Refining a nanobody against a bacterial YlxR domain

The target is a bacterial YlxR domain-containing protein. The site is mostly helical, formed by neighboring helices with a little loop and strand alongside.

Target sequence: MALPNWYRRCIGCGEGRDKRKMLRIVKNKGQAPELDLQQKKPGRGAYVCPNSQCVMLARKKRGLERSFRCSVDDQIYEKLIQQVSAVENRKS

Starting nanobody sequence: QVQLQESGGGLVQPGGSLRLSCAASGSTFIPDVMGWYRQDPGKGRELVALISDDGETLYAGSVKGRFTISRDNAKNTVYLEMSSLKPEDTAVYYCNALLFAPGSGYERFWGQGTQVTVSS

Residues are numbered sequentially along each chain, without an antibody numbering scheme. All structures and binding effects here are computed, and experiments might show something different.

At the start, the nanobody's V33, L50, L58 and L98 cover a patch around the target's Q53, M56 and L57. Its Y37 and N96 hydrogen-bond to Q53, while its D32, D53 and E56 form salt bridges with the target's K60 and R59. Every substitution below is in the nanobody, and each step is built on and compared with the best design so far.

The first step is R108T in CDR3, where the arginine only grazes the target's N51, Q53 and C54. The change is expected to reduce affinity and is dropped. No reliable bound structure emerges. Arginine may offer reach or charge that threonine lacks, though such light contact explains little.

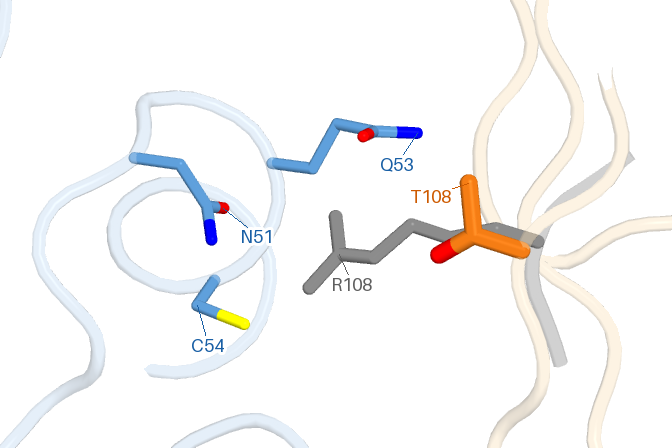
R108T near the target's N51, Q53 and C54, with the old side chain gray, the new one orange and target residues blue. Dashes in these pictures mark polar contacts in a single prediction; the text goes by what most predictions agree on, which may be fewer bonds.

Next come E56I and Y106P. In CDR2, E56 forms a salt bridge with the target's R59, and in CDR3, Y106 rests on its C13 and L57. The pair is expected to reduce affinity and is set aside. The binding position becomes uncertain. Isoleucine cannot form the salt bridge, and proline replaces a large ring, so either could be responsible.

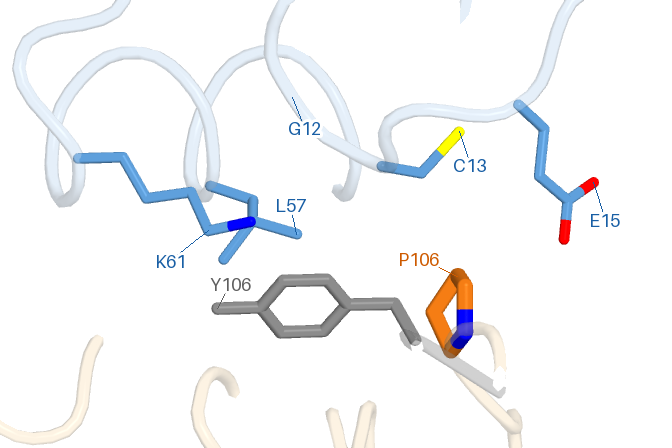
Y106P with the target's C13, E15 and L57.

S52T and L58I both alter CDR2. The nanobody's S52 brushes the target's M56, and L58 lies against M56 and I81. Together they are expected to enhance affinity, and both are kept. The new residues touch the same partners. Both branch close to the backbone, which might steady the loop, but the contacts do not explain the gain.

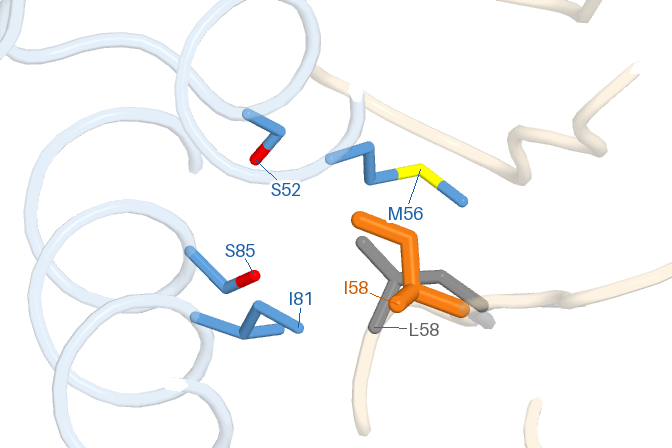
L58I beside the target's M56 and I81.

Y106F removes only the hydroxyl from the ring that meets the target's C13 and L57. A large reduction in affinity is expected, so tyrosine stays. The complex cannot be modelled with confidence. The hydroxyl has no identified hydrogen-bond partner on the target in this design, which leaves the size of the loss unexplained.

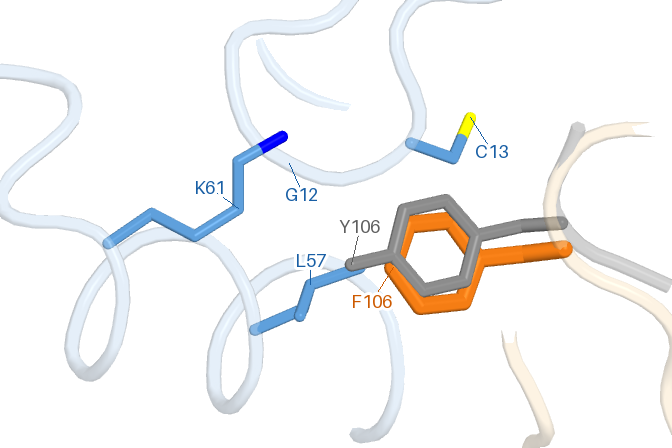
Y106F near the target's C13 and L57.

The following step pairs L50F with Y106V. L50, in CDR2, sits against the target's S52, Q53 and M56, while Y106 still covers C13 and L57. Affinity is expected to fall sharply, and neither is retained. No dependable binding position is found. Phenylalanine may crowd the helix, although the valine could also account for the loss.

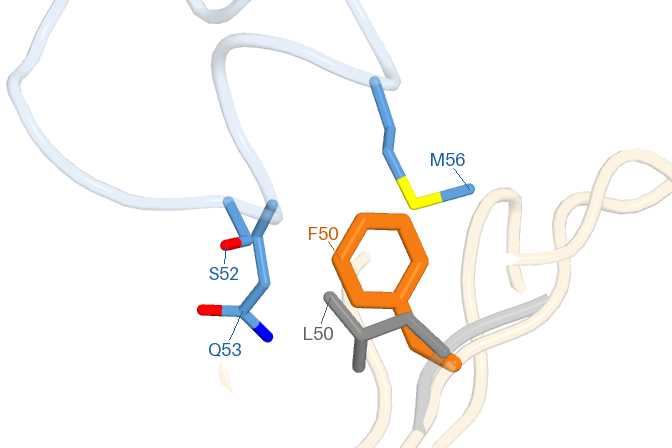
L50F, laid onto the earlier design's pose, with the target's S52, Q53 and M56.

In CDR3, L98F enlarges a residue touching the target's Q53 and L57, and F100V shrinks one with no consistent contact. This combination is expected to enhance affinity and becomes the best design so far. F98 now also reaches the target's C54, and V100 meets C13. Elsewhere, the nanobody's V33 gains contact with Q53, and its D54 and E56 with K60, while D32 loses its salt bridge and Y106 leaves L57. Fuller coverage of the cysteines plausibly outweighs those losses, though neither substitution can be credited alone.

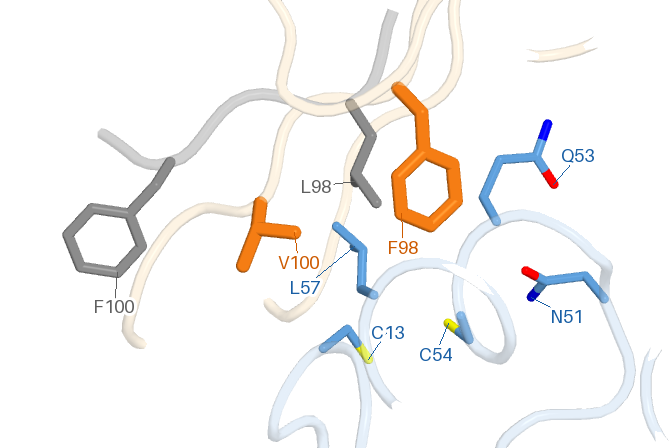
L98F and F100V with the target's C13, Q53, C54 and L57.

L50G and R108Y follow. L50 lies on the target's S52, Q53 and M56, and R108 by now has a hydrogen bond to Q53 and a salt bridge with E88. The two are expected to reduce affinity and are discarded. Glycine scarcely reaches M56, and Y108 makes no lasting contact. The nanobody's V33 shifts from Q53 to M56 and its Y37 bonds to the target's S52, apparently too little to repay the lost packing and charge pairing.

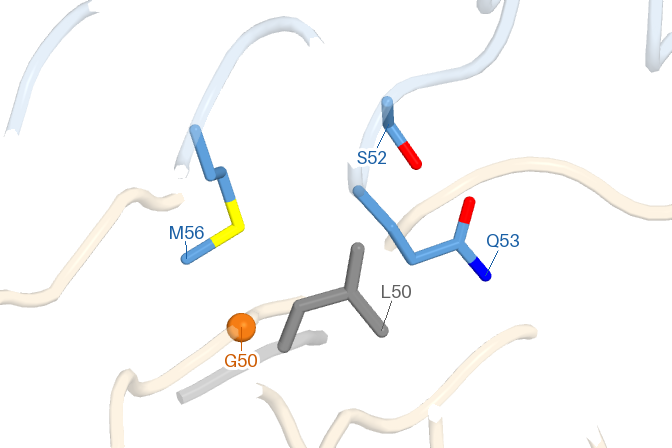
L50G facing the target's S52, Q53 and M56.

V33D puts a charge in CDR1 where valine touches the target's Q53 and L57, and I51W adds bulk in CDR2 where isoleucine skims M56. The expected result is greatly reduced affinity, so both are left behind. The interface is no longer well defined. Burying a carboxylate against leucine is usually costly, and tryptophan may disturb the nanobody's own packing.

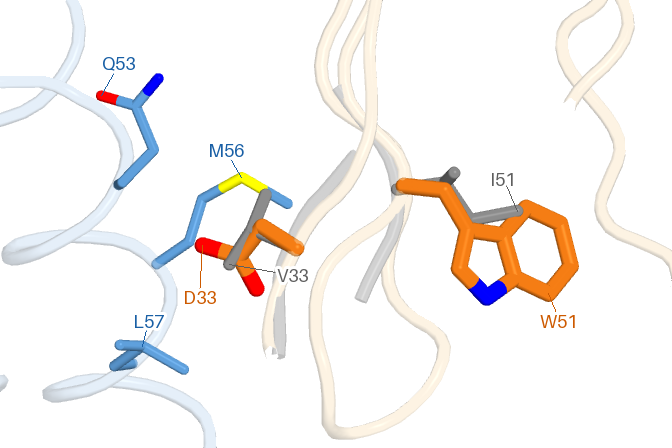
V33D and I51W, laid onto the earlier design's pose, near the target's Q53, M56 and L57.

The next substitutions are I58W and F98H. I58 contacts the target's M56 and I81, and F98 spans Q53, C54 and L57. They are expected to reduce affinity severely and are not adopted. No trustworthy complex results. Histidine may be too polar for its surroundings, or tryptophan too large, and this step cannot separate the two.

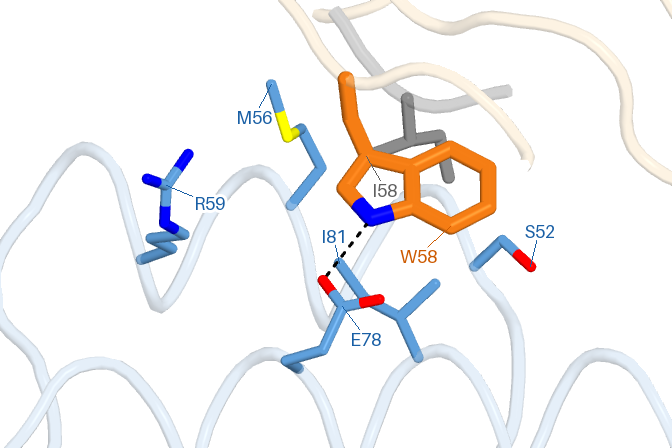
I58W beside the target's M56, E78 and I81.

N96Y and Y106N exchange residue types within CDR3. N96 hydrogen-bonds to the target's Q53, while Y106 at this stage touches C13 and C54 and bonds to N51. A reduction in affinity is expected, and the best design so far stands. Y96 keeps the bond and presses on Q53, but N106 holds only C13. The nanobody's Y37 and R108 lose their bonds to Q53, and F98 loses C54, suggesting that the swap unsettles the network around the glutamine.

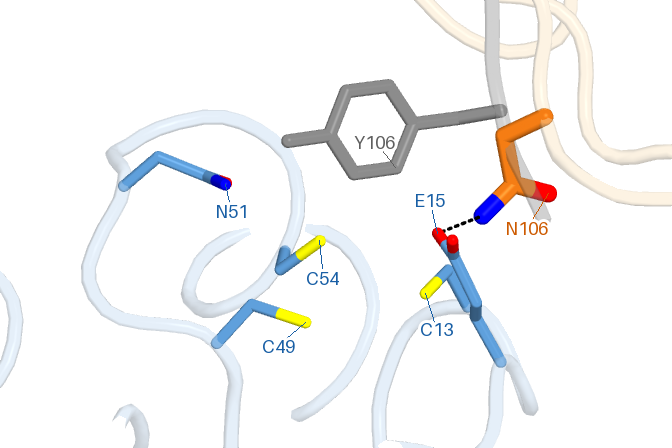
Y106N with the target's C13, N51 and C54.

I58Y, on its own, replaces the isoleucine lying on the target's M56 and I81. It is expected to enhance affinity and is carried forward. Tyrosine keeps both partners and extends to the target's E78. The backbone of the nanobody's G105 also bonds to E15, although L50 loses Q53 and R108 loses its salt bridge. A ring with a polar tip probably suits a nonpolar patch edged by glutamate. Aromatic residues are evidently not excluded here, whatever happened with tryptophan.

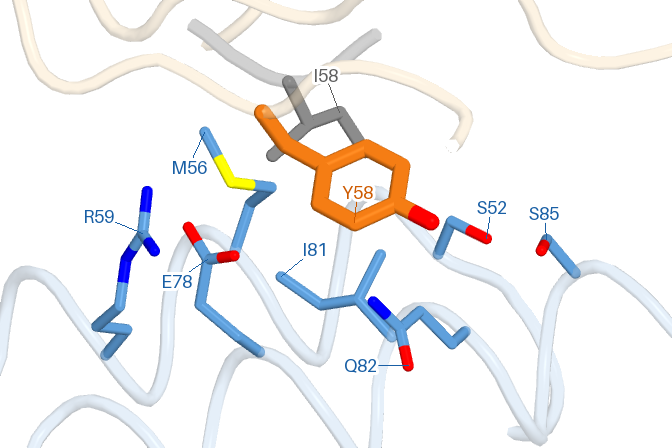
I58Y with the target's M56, E78 and I81.

L50F returns, now with E56D. L50 touches the target's S52 and M56, and E56 pairs with R59. This step is expected to reduce affinity greatly and is abandoned. The bound arrangement is again uncertain. Aspartate may be too short to reach R59, but a second large loss involving L50F casts suspicion on the ring.

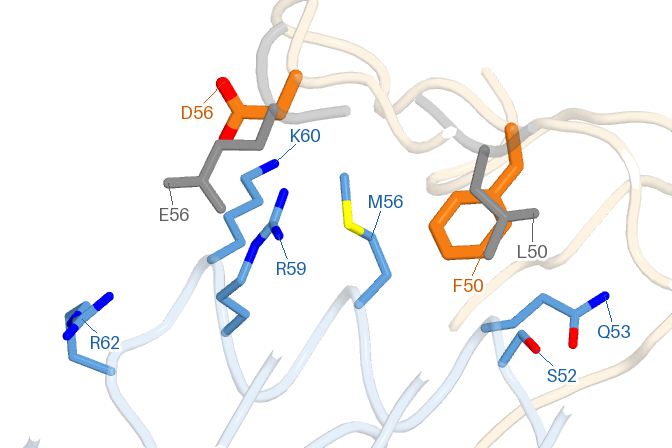
L50F and E56D near the target's S52, M56 and R59.

L99Q and E107Q change CDR3 residues that have no regular contact with the target. Affinity is expected to stay about the same, so they are not taken up. Neither glutamine engages the target, which probably explains the indifference. The nanobody's T52 meets K60 and its R108 regains E88, without evident benefit.

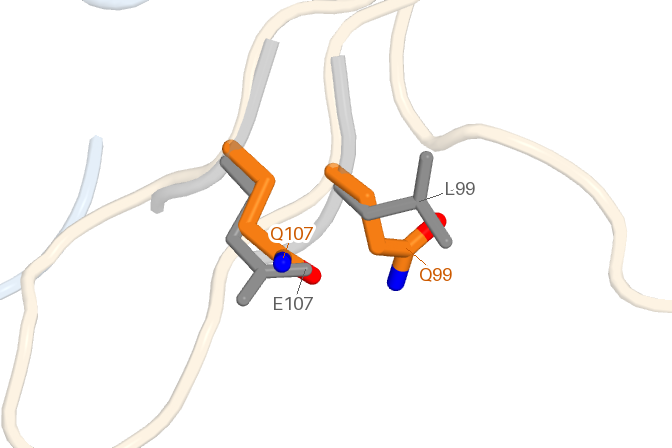
L99Q and E107Q, with no target residue close enough to draw.

L99Q is then tried alone, again replacing a leucine clear of the interface. Expected affinity is essentially unchanged, and leucine remains. Q99 stays away from the target, though the nanobody's Y37 gains a hydrogen bond to E88. Together with the previous step, this suggests that E107Q also matters little.

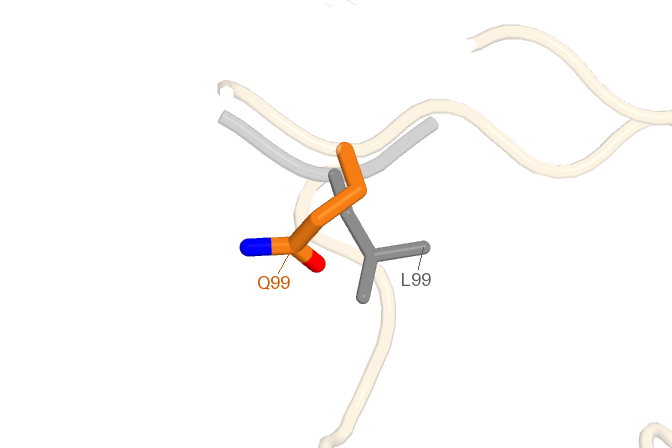
L99Q, with no target residue near enough to show.

F29S is paired with Y106P. In CDR1, F29 has no stable target contact, whereas Y106 touches the target's C13 and C54 and bonds to N51. These substitutions are expected to enhance affinity, and both are kept. S29 remains off the interface, P106 rests on C13 and E15, and the nanobody's G105 loses its bond to E15. The contacts alone do not explain the gain. Proline may stiffen the loop usefully, but F29S could contribute too. The earlier loss with Y106P may reflect its partner E56I or the different CDR3 it then sat in.

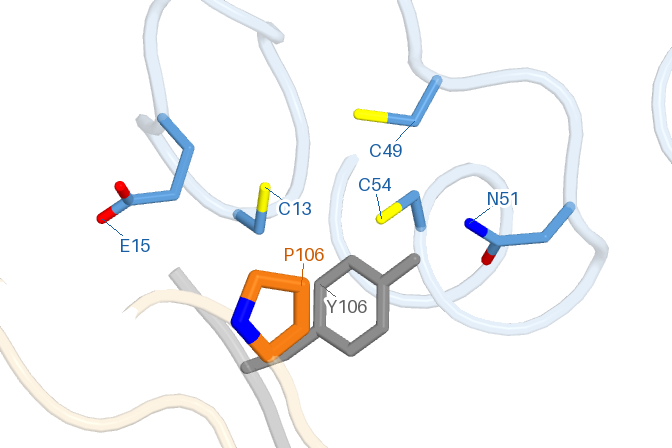
Y106P with the target's C13, E15, N51 and C54.

D32M and L50V come next. D32 now only brushes the target's L57, and L50 lies against its S52 and M56. A steep reduction in affinity is expected, and both are rejected. No convincing binding position appears. Valine may fall short of the helix, while the loss of aspartate removes negative charge from a basic neighborhood.

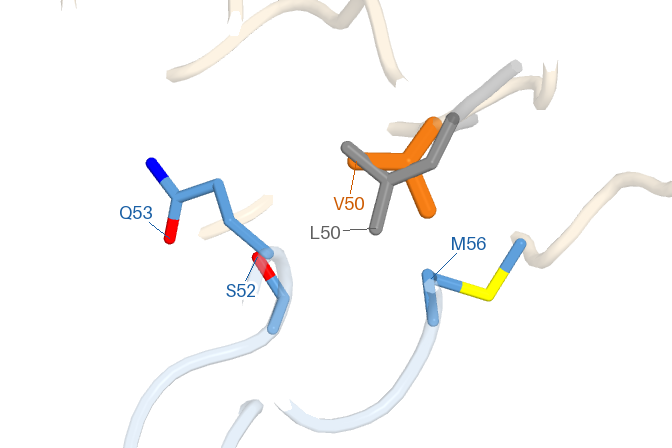
L50V facing the target's S52, Q53 and M56.

The best design overall carries F29S, S52T, L58Y, L98F, F100V and Y106P. It is expected to have much higher affinity than the starting nanobody, and its interface is modelled with confidence.

Final nanobody sequence: QVQLQESGGGLVQPGGSLRLSCAASGSTSIPDVMGWYRQDPGKGRELVALITDDGETYYAGSVKGRFTISRDNAKNTVYLEMSSLKPEDTAVYYCNAFLVAPGSGPERFWGQGTQVTVSS

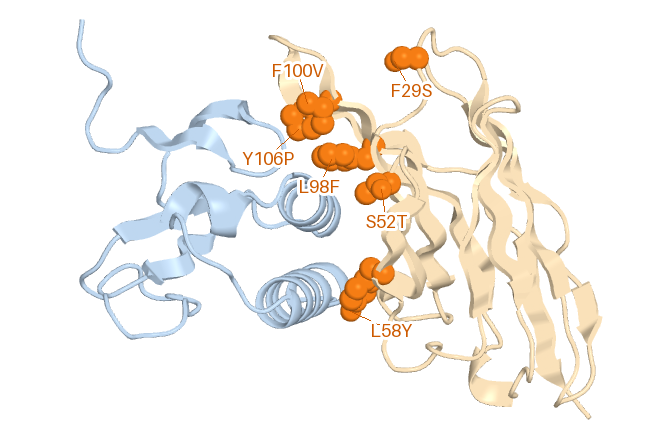
The final complex, with the target pale blue, the nanobody pale orange and side chains that differ from the start as orange spheres.

The predictions favor a binder that covers the target's M56 and L57 with nonpolar side chains while giving Q53 hydrogen-bond partners, here Y37, N96 and R108. On the nanobody, they favor valine at 33, leucine at 50, tyrosine at 58 over the target's M56 and I81, and phenylalanine at 98 over C54 and L57. The compact V100 and P106 cover the target's C13, although the preference at 106 seems to depend on context. At the edges, the nanobody's D53 pairs with K60 and its R108 with E88, while positions 99 and 107 appear tolerant.

The predictions disfavor replacing R108 with threonine, and phenylalanine at 106 in the setting tested. With less certainty, because these substitutions came in pairs, they also argue against resizing L50, altering E56, putting tryptophan at 51 or 58, and placing charged or polar side chains at 33 or 98.